# A helical minibinder for GreA

The target was GreA, a bacterial transcription elongation factor, from the Microgenomates group. The site was a helical surface with exposed hydrophobic side chains between charged patches.

Target sequence: MYKPNLPKYELTKEGLTQRQKELEQLVKDREEAVVDLSKARAMGDLSENGYYKAARAKLSFIDSQIRKLQIILKYSVIIQHRDNNQVSLGSKVKISDGKHEREFEIVGKLEADPLQNRISNYSPIGKALLSKKVGDTILVNTPSGNIEYKILQIN

Starting binder, 69 residues: SEEERRENIRFLLRFLRDMMPMLKFVMADPDDMENFRKNQGMTEEEVKQMAKAYEKRYEQLEEELKRMQ

A model of the two together, with the target as the first chain:
């Protein structure tokens, strides 16, 4: 009954493919960030506008995101017949604020597209929806105030 | 040269255009903010101020480039 204490990340097949695409894009972005760092250093602009420091920060951030995705992909578990009992990455969720119903798909940060009703799992509403069940209520802080949503359906 | 200065401004405009959404992304996730600020030796407030300063600098460089054309 002994098991290693390793993280597990449940993904659909589509979610796995999307995480792989995100990683590929970050690797490409990293190439540009390395060039940007070299250019910022060559410009000698270290004291006036901090572009060298900012270029280091950009590269460090990209590397951090690459590490996070590599861990997720290494320890991912594929869910073929996903149980729609709770909101997870890849879920299509219908919610209501008491006046209007909205339907969103929960996606990764790089996949967010408000015009296609795709919200990030890192956004305030995405974070609030994760692990919730039909009938649950969430409270989302927005610039215009707090909005209460009820979860009507999870696909 | 003047062309070299234009090229530098175009680089900075692209760089700042990329940095502003990245900083918004960092500020939305506490773990990303902590990692970012620790690597930079900055407070959270200083990161927010940096984001505002880059937005202003972008507008300044954009106007400067237009005046050179």
């Amino acid at each position: 009954m002994y098991k290693p204490n390793l993280p597990k990340y449940e993904l659909t097949k589509e979610g796995l493919t999307q995480r792989q695409k995100e990683l590929e894009q970050l690797v490409k972005d990293r190439e540009e960030a390395v060039v940007d760092l070299s250019k910022a250093r060559a410009m000698g602009d270290l004291s006036e506008n901090g572009y060298y420091k900012a270029a280091r920060a950009k590269l460090s951030f990209i590397d951090s995101q690459i590490r996070k995705l590599q861990i997720i992909l290494k320890y991912s578990v594929i869910i073929q017949h996903r149980d729609n009992n709770q909101v997870s990455l890849g879920s299509k969720v219908k919610i209501s604020d008491g006046k209007h119903e909205r339907e969103f798909e929960i996606v990764g940060k790089l996949e967010a597209d408000p015009l296609q009703n795709r919200i990030s799992n890192y956004s305030p509403i995405g974070k609030a929806l994760l692990s919730k069940k039909v009938g649950d209520t969430i409270l989302v802080n927005t610039p215009s105030g707090n909005i209460e949503y009820k979860i009507l359906q999870i696909n | 040269s003047e062309e070299e200065r234009r090229e530098n401004i175009r680089f900075l405009l692209r760089f700042l255009r990329d940095m502003m959404p990245m900083l918004k992304f960092v500020m939305a996730d506490p773990d990303d903010m902590e990692n970012f600020r620790k690597n930079q030796g900055m407070t959270e407030e200083e990161v927010k101020q940096m984001a505002k300063a880059y937005e202003k600098r972008y507008e300044q460089l954009e106007e400067e480039l237009k005046r050179m054309q």

Structures and outcomes alike were computed, not measured, with each effect resting on a model's rating of the interface. Each variant was built on, and compared with, the best design so far: the working design.

## The face of binder helix 1

The variant p.Phe25Leu + p.Arg57Phe scored far below the starting design. Binder Phe25 had rested against target Phe61, while Arg57, on helix 3, had hydrogen-bonded to target Tyr51. Phenylalanine cannot supply that bond, but the model found no reliable placement, leaving the cause uncertain.

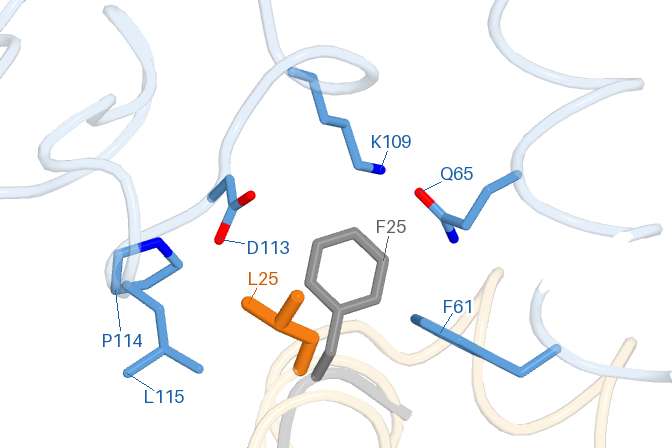
The swap p.Phe25Leu near target Phe61 and Gln65, with the old side chain gray, the new one orange and target residues blue. These views use one predicted model apiece and draw its polar contacts as dashes; the discussion ignores those that don't recur across predictions.

With p.Phe15Asn + p.Val26Thr, predicted affinity fell steeply. Binder Phe15 had covered target Tyr51, Ala54 and Ala55, and Val26 had touched target Phe61. No dependable complex emerged, plausibly because both swaps offered polar groups to greasy surfaces.

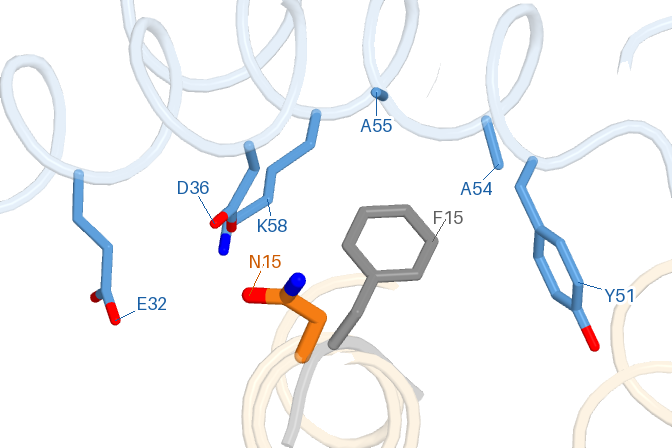
The swap p.Phe15Asn, overlaid on the earlier pose, with target Tyr51, Ala54 and Ala55.

The calculation strongly disfavored p.Arg14Gln + p.Phe25Tyr + p.Arg57Gln. Binder Arg14 had formed salt bridges with target Glu32 and Asp36, which neutral glutamine cannot do. The binder's partners for target Phe61 and Tyr51 changed too, and its position became uncertain.

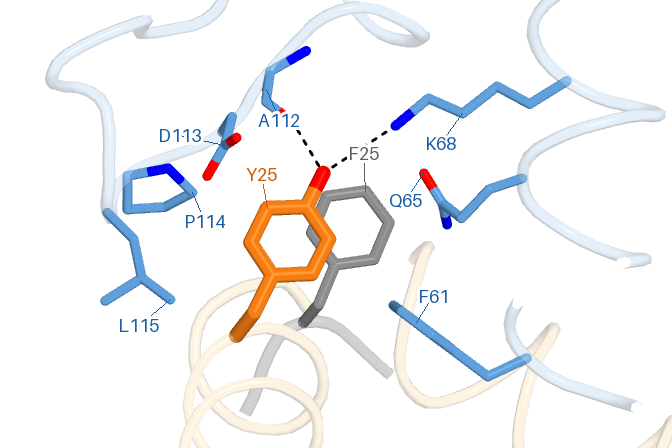
The swap p.Phe25Tyr near target Phe61, Gln65 and Lys68.

Next, p.Phe11Val + p.Leu12Ala + p.Asp29His was less likely to bind, by the model. Binder Phe11 had lain across target Asp36, Lys39 and Met43, and Leu12 against target Met43 and Tyr51; the loop residue Asp29 had no stable partner. The pose was unresolved, perhaps because the shorter side chains left Met43 uncovered.

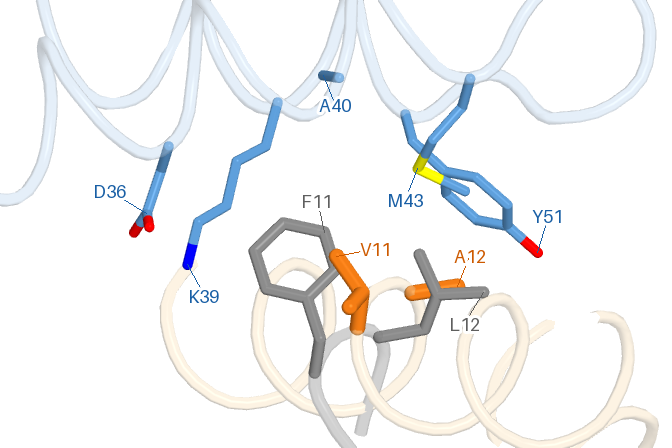
The swaps p.Phe11Val + p.Leu12Ala beside target Asp36, Lys39, Met43 and Tyr51.

The variant p.Leu12Met + p.Phe15Leu + p.Gln60Glu was predicted to be advantageous and became the working design. Binder Met12 and Leu15 kept their predecessors' partners, and Glu60 made no lasting target contact. Binder Asp18 now also packed against target Lys58, and Arg14 no longer crowded the like-charged target Lys39. Flexible methionine and smaller leucine may have seated the helix better, though neither was tested alone.

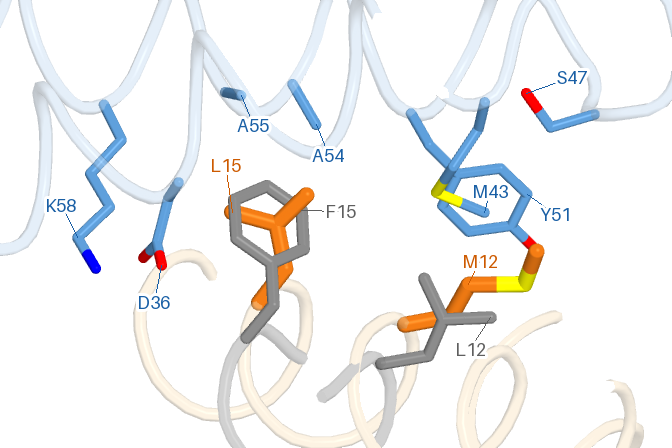
The swaps p.Leu12Met + p.Phe15Leu with target Met43, Tyr51, Ala54 and Ala55.

## Binder helix 2 and the edges of the site

The pair p.Asp32Asn + p.Asn35Asp was predicted to be tolerated, without a gain, and was set aside. Binder residue 32 traded its salt bridge to target Lys68 for a hydrogen bond, while residue 35, previously grazing target Ser64, took over the bridge. Relocating the charge apparently preserved the balance.

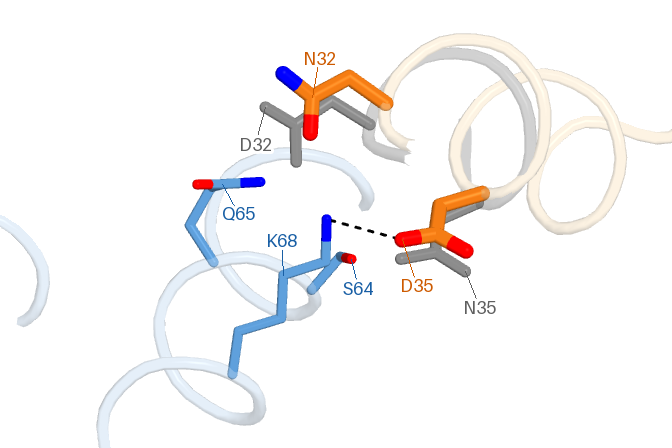
The swaps p.Asp32Asn + p.Asn35Asp near target Ser64, Gln65 and Lys68.

By the model, p.Arg14Trp + p.Met19Leu + p.Phe36Asp was much less likely to bind. Tryptophan removed the binder's charge opposite target Glu32 and Asp36. Binder Met19 had contacted target Ala54, Ala57 and Lys58, and Phe36 had covered target Ala57, an unpromising neighbor for aspartate. Without a trustworthy pose, these effects could not be separated.

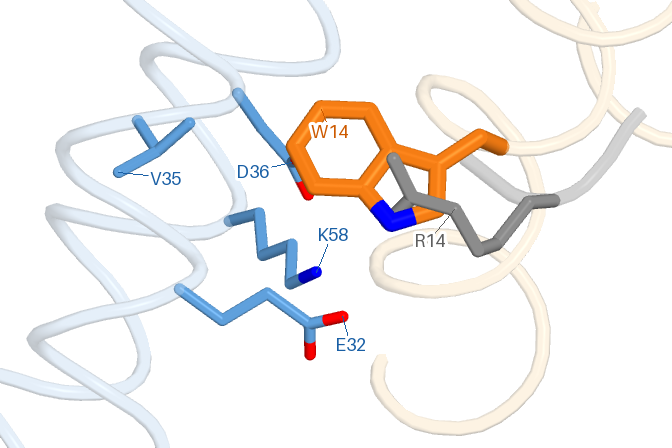
The swap p.Arg14Trp, overlaid on the earlier pose, with target Glu32, Asp36 and Lys58.

Predicted affinity held about level with p.Ile9Leu + p.Asp32Asn, which was not kept. Binder residue 9 stayed clear of the target, Asn32 only brushed target Lys68, and binder Phe25 gained contact with target Gln65. The salt bridge from position 32 therefore looked dispensable.

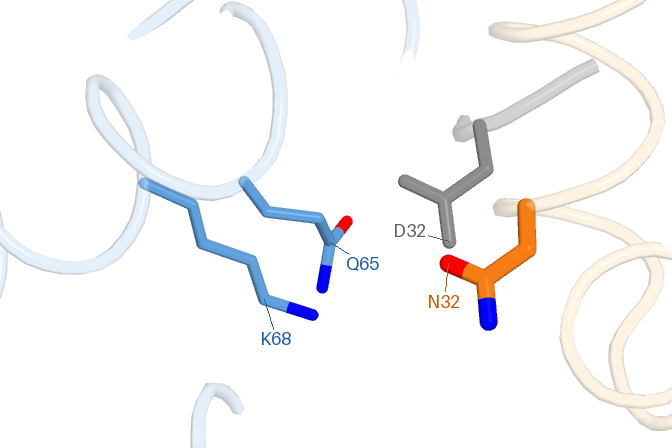
The swap p.Asp32Asn beside target Gln65 and Lys68.

The variant p.Asn8Leu + p.Arg57Glu scored far below the working design. Yet binder Leu8 still met target Met43, and Glu57 still hydrogen-bonded to target Tyr51. Binder Met12 lost target Met43, while binder Phe25 reached target Asp113 and Pro114, and binder Asp31 paired with target Lys109. The binder may have shifted, but the contacts did not explain so large a drop.

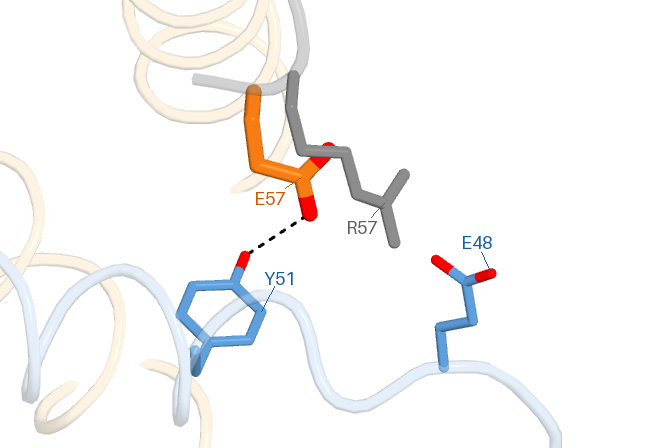
The swap p.Arg57Glu near target Glu48 and Tyr51.

## The acidic patch and the Tyr51 surface

The combination p.Phe11Leu + p.Leu15Gln + p.Phe36Arg was predicted to be severely damaging. It shrank the binder side chain covering target Asp36, Lys39, Ala40 and Met43, and replaced hydrophobic partners of target Tyr51, Ala54, Ala55 and Ala57 with polar ones. No convincing arrangement remained, consistent with a need for nonpolar cover here.

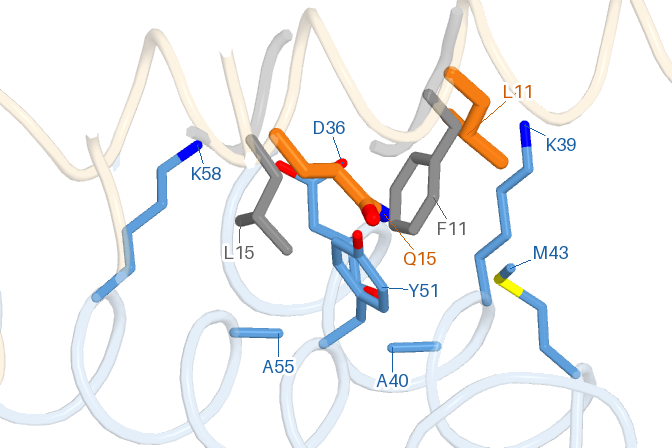
The swaps p.Phe11Leu + p.Leu15Gln, overlaid on the earlier pose, with target Asp36, Met43, Tyr51 and Ala55.

The calculation favored p.Leu13Ile + p.Arg14Lys, and both swaps were carried forward. Binder residue 13 had no persistent target contact before or after. Binder Lys14 retained the salt bridges to target Glu32 and Asp36 and added packing against Glu32, though it stayed near the positive target Lys58. Lysine may have fitted more snugly, but isoleucine could have contributed indirectly.

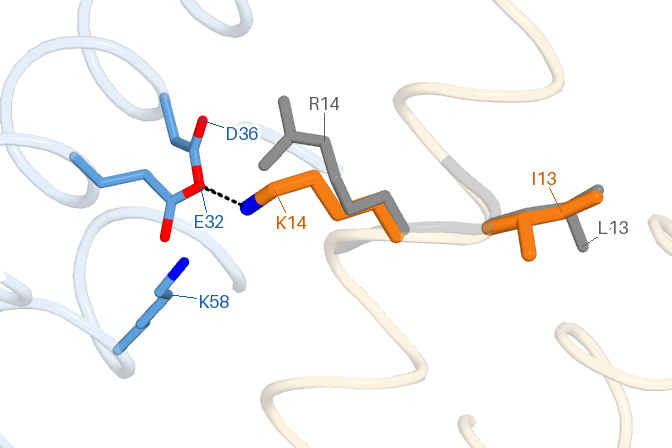
The swaps p.Leu13Ile + p.Arg14Lys with target Glu32, Asp36 and Lys58.

Predicted affinity fell sharply for p.Leu15Phe + p.Tyr54Asn + p.Leu61Met, and the model could not place the binder securely. On helix 3, binder Tyr54 had contacted target Ala54, and binder Leu61 target Tyr51. Phenylalanine at binder position 15 had been accommodated at the start, so suspicion fell on the other swaps, or on the combination.

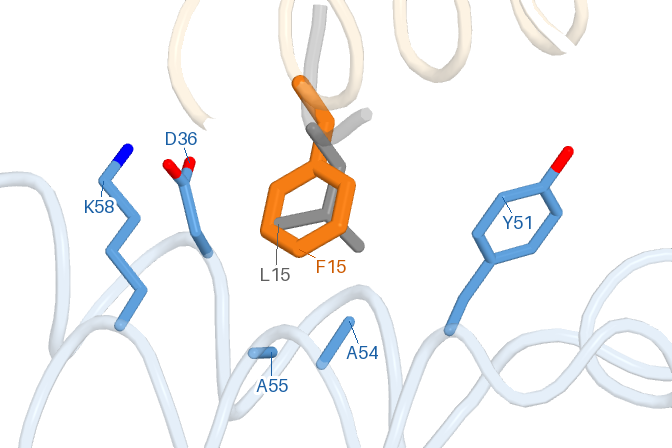
The swap p.Leu15Phe beside target Tyr51, Ala54 and Ala55.

## Around target Phe61 and along the helices

The variant p.Pro21Lys + p.Phe25Lys + p.Asp32Asn scored above the working design and replaced it. Binder Lys25 still leaned on target Phe61, as lysine's long hydrocarbon stem allows. Binder Asn32 gave up target Lys68 to touch Phe61 and hydrogen-bond to target Gln65, while binder Asp29 took up the Lys68 salt bridge. Packing against target Ala54, Ala57 and Ile62 thinned. Binder residue 21 had no steady partner, but removing proline may have regularized helix 1; no swap could be credited alone.

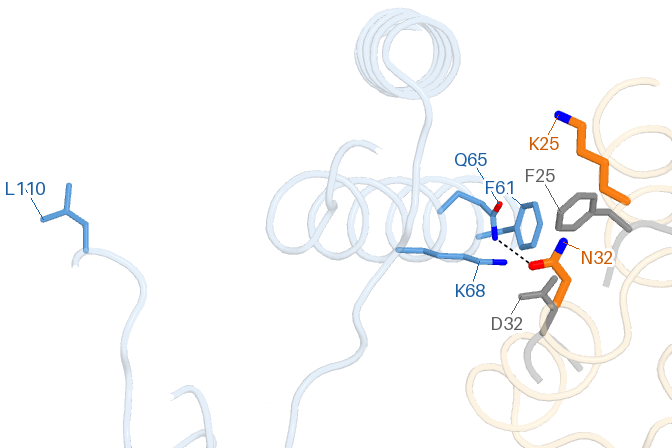
The swaps p.Phe25Lys + p.Asp32Asn near target Phe61, Gln65 and Lys68.

With p.Phe11Pro + p.Lys25Met + p.Leu61Ala, predicted affinity fell. Binder Pro11 scarcely reached target Met43, abandoning phenylalanine's broad footprint, and proline also tends to disrupt helices. Binder Met25 kept target Phe61, whereas Ala61 lost a marginal contact with target Tyr51. Binder Tyr54 regained target Ala54, but binder Asn35 lost its hydrogen bond to target Ser64. Position 11 seemed the likeliest cause.

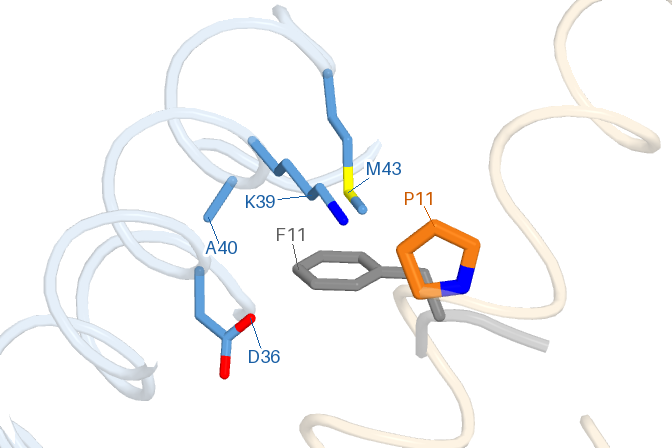
The swap p.Phe11Pro with target Asp36, Lys39, Ala40 and Met43.

The model rated p.Lys25Glu + p.Gln40Arg + p.Arg57Ile far less likely to bind. Binder Arg40 maintained contact with target Ala57, but Glu25 only skimmed target Phe61, and Ile57 could not hydrogen-bond to target Tyr51. Binder Leu15 exchanged target Ala54 for Asp36, and the binder's Met19 and Asn35 lost target Lys58 and Ser64, respectively, suggesting widespread loosening.

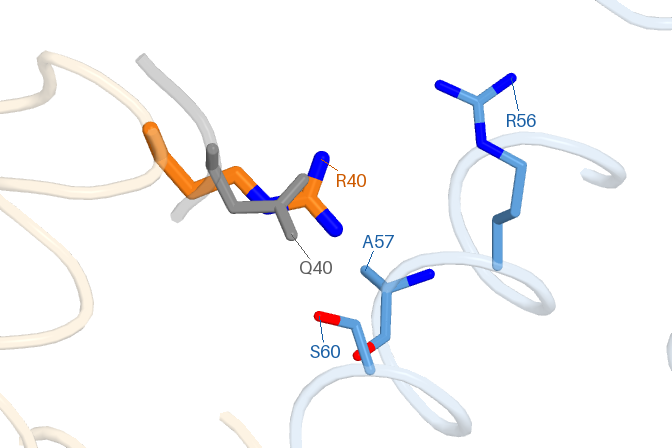
The swap p.Gln40Arg beside target Arg56, Ala57 and Ser60.

The variant p.Lys14Tyr + p.Lys25Ala + p.Arg57His was heavily disfavored by the calculation. It removed the charge facing target Glu32 and Asp36 and shortened the binder's partners for target Phe61 and Tyr51. Any of these could explain why no credible pose was found.

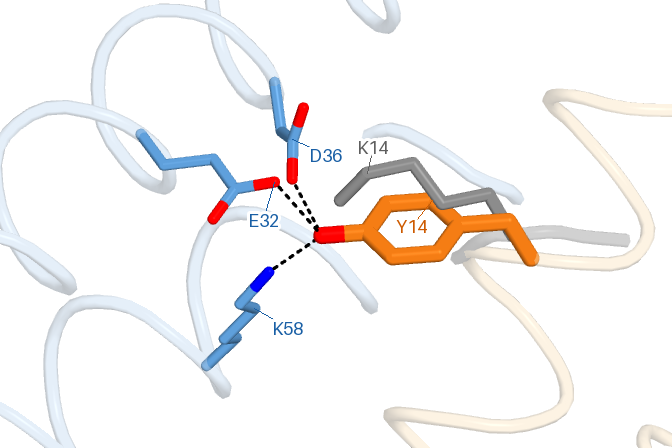
The swap p.Lys14Tyr near target Glu32, Asp36 and Lys58.

## The whole interface

The best design carried p.Leu12Met + p.Leu13Ile + p.Arg14Lys + p.Phe15Leu + p.Pro21Lys + p.Phe25Lys + p.Asp32Asn + p.Gln60Glu. It scored far above the start, with a confidently modelled interface.

Final sequence: SEEERRENIRFMIKLLRDMMKMLKKVMADPDNMENFRKNQGMTEEEVKQMAKAYEKRYEELEEELKRMQ

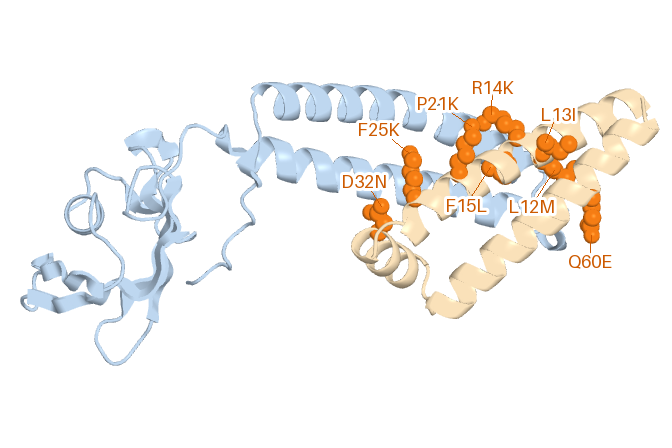
The final complex, with the target pale blue, the binder pale orange and side chains differing from the start as orange spheres.

The predictions favored a hydrophobic stripe on binder helix 1: a large aromatic at 11 over target Met43, methionine at 12 and leucine at 15 around target Tyr51, and Met19, Met22 and Val26 continuing toward target Phe61. They also favored a positive side chain at binder position 14 for target Glu32 and Asp36, and Arg57 for target Tyr51. Every variant replacing that arginine scored far lower, although each carried other swaps.

The retained designs paired binder Asp18 with target Lys58 and laid binder Phe36 over target Ala57. The Phe61 end was more permissive, accepting phenylalanine or lysine at binder position 25 and different partners for target Lys68. On this evidence, always from combined swaps, the changes to avoid were shrinking binder residue 11, neutralizing 14, making 15 or 36 polar, and replacing Arg57.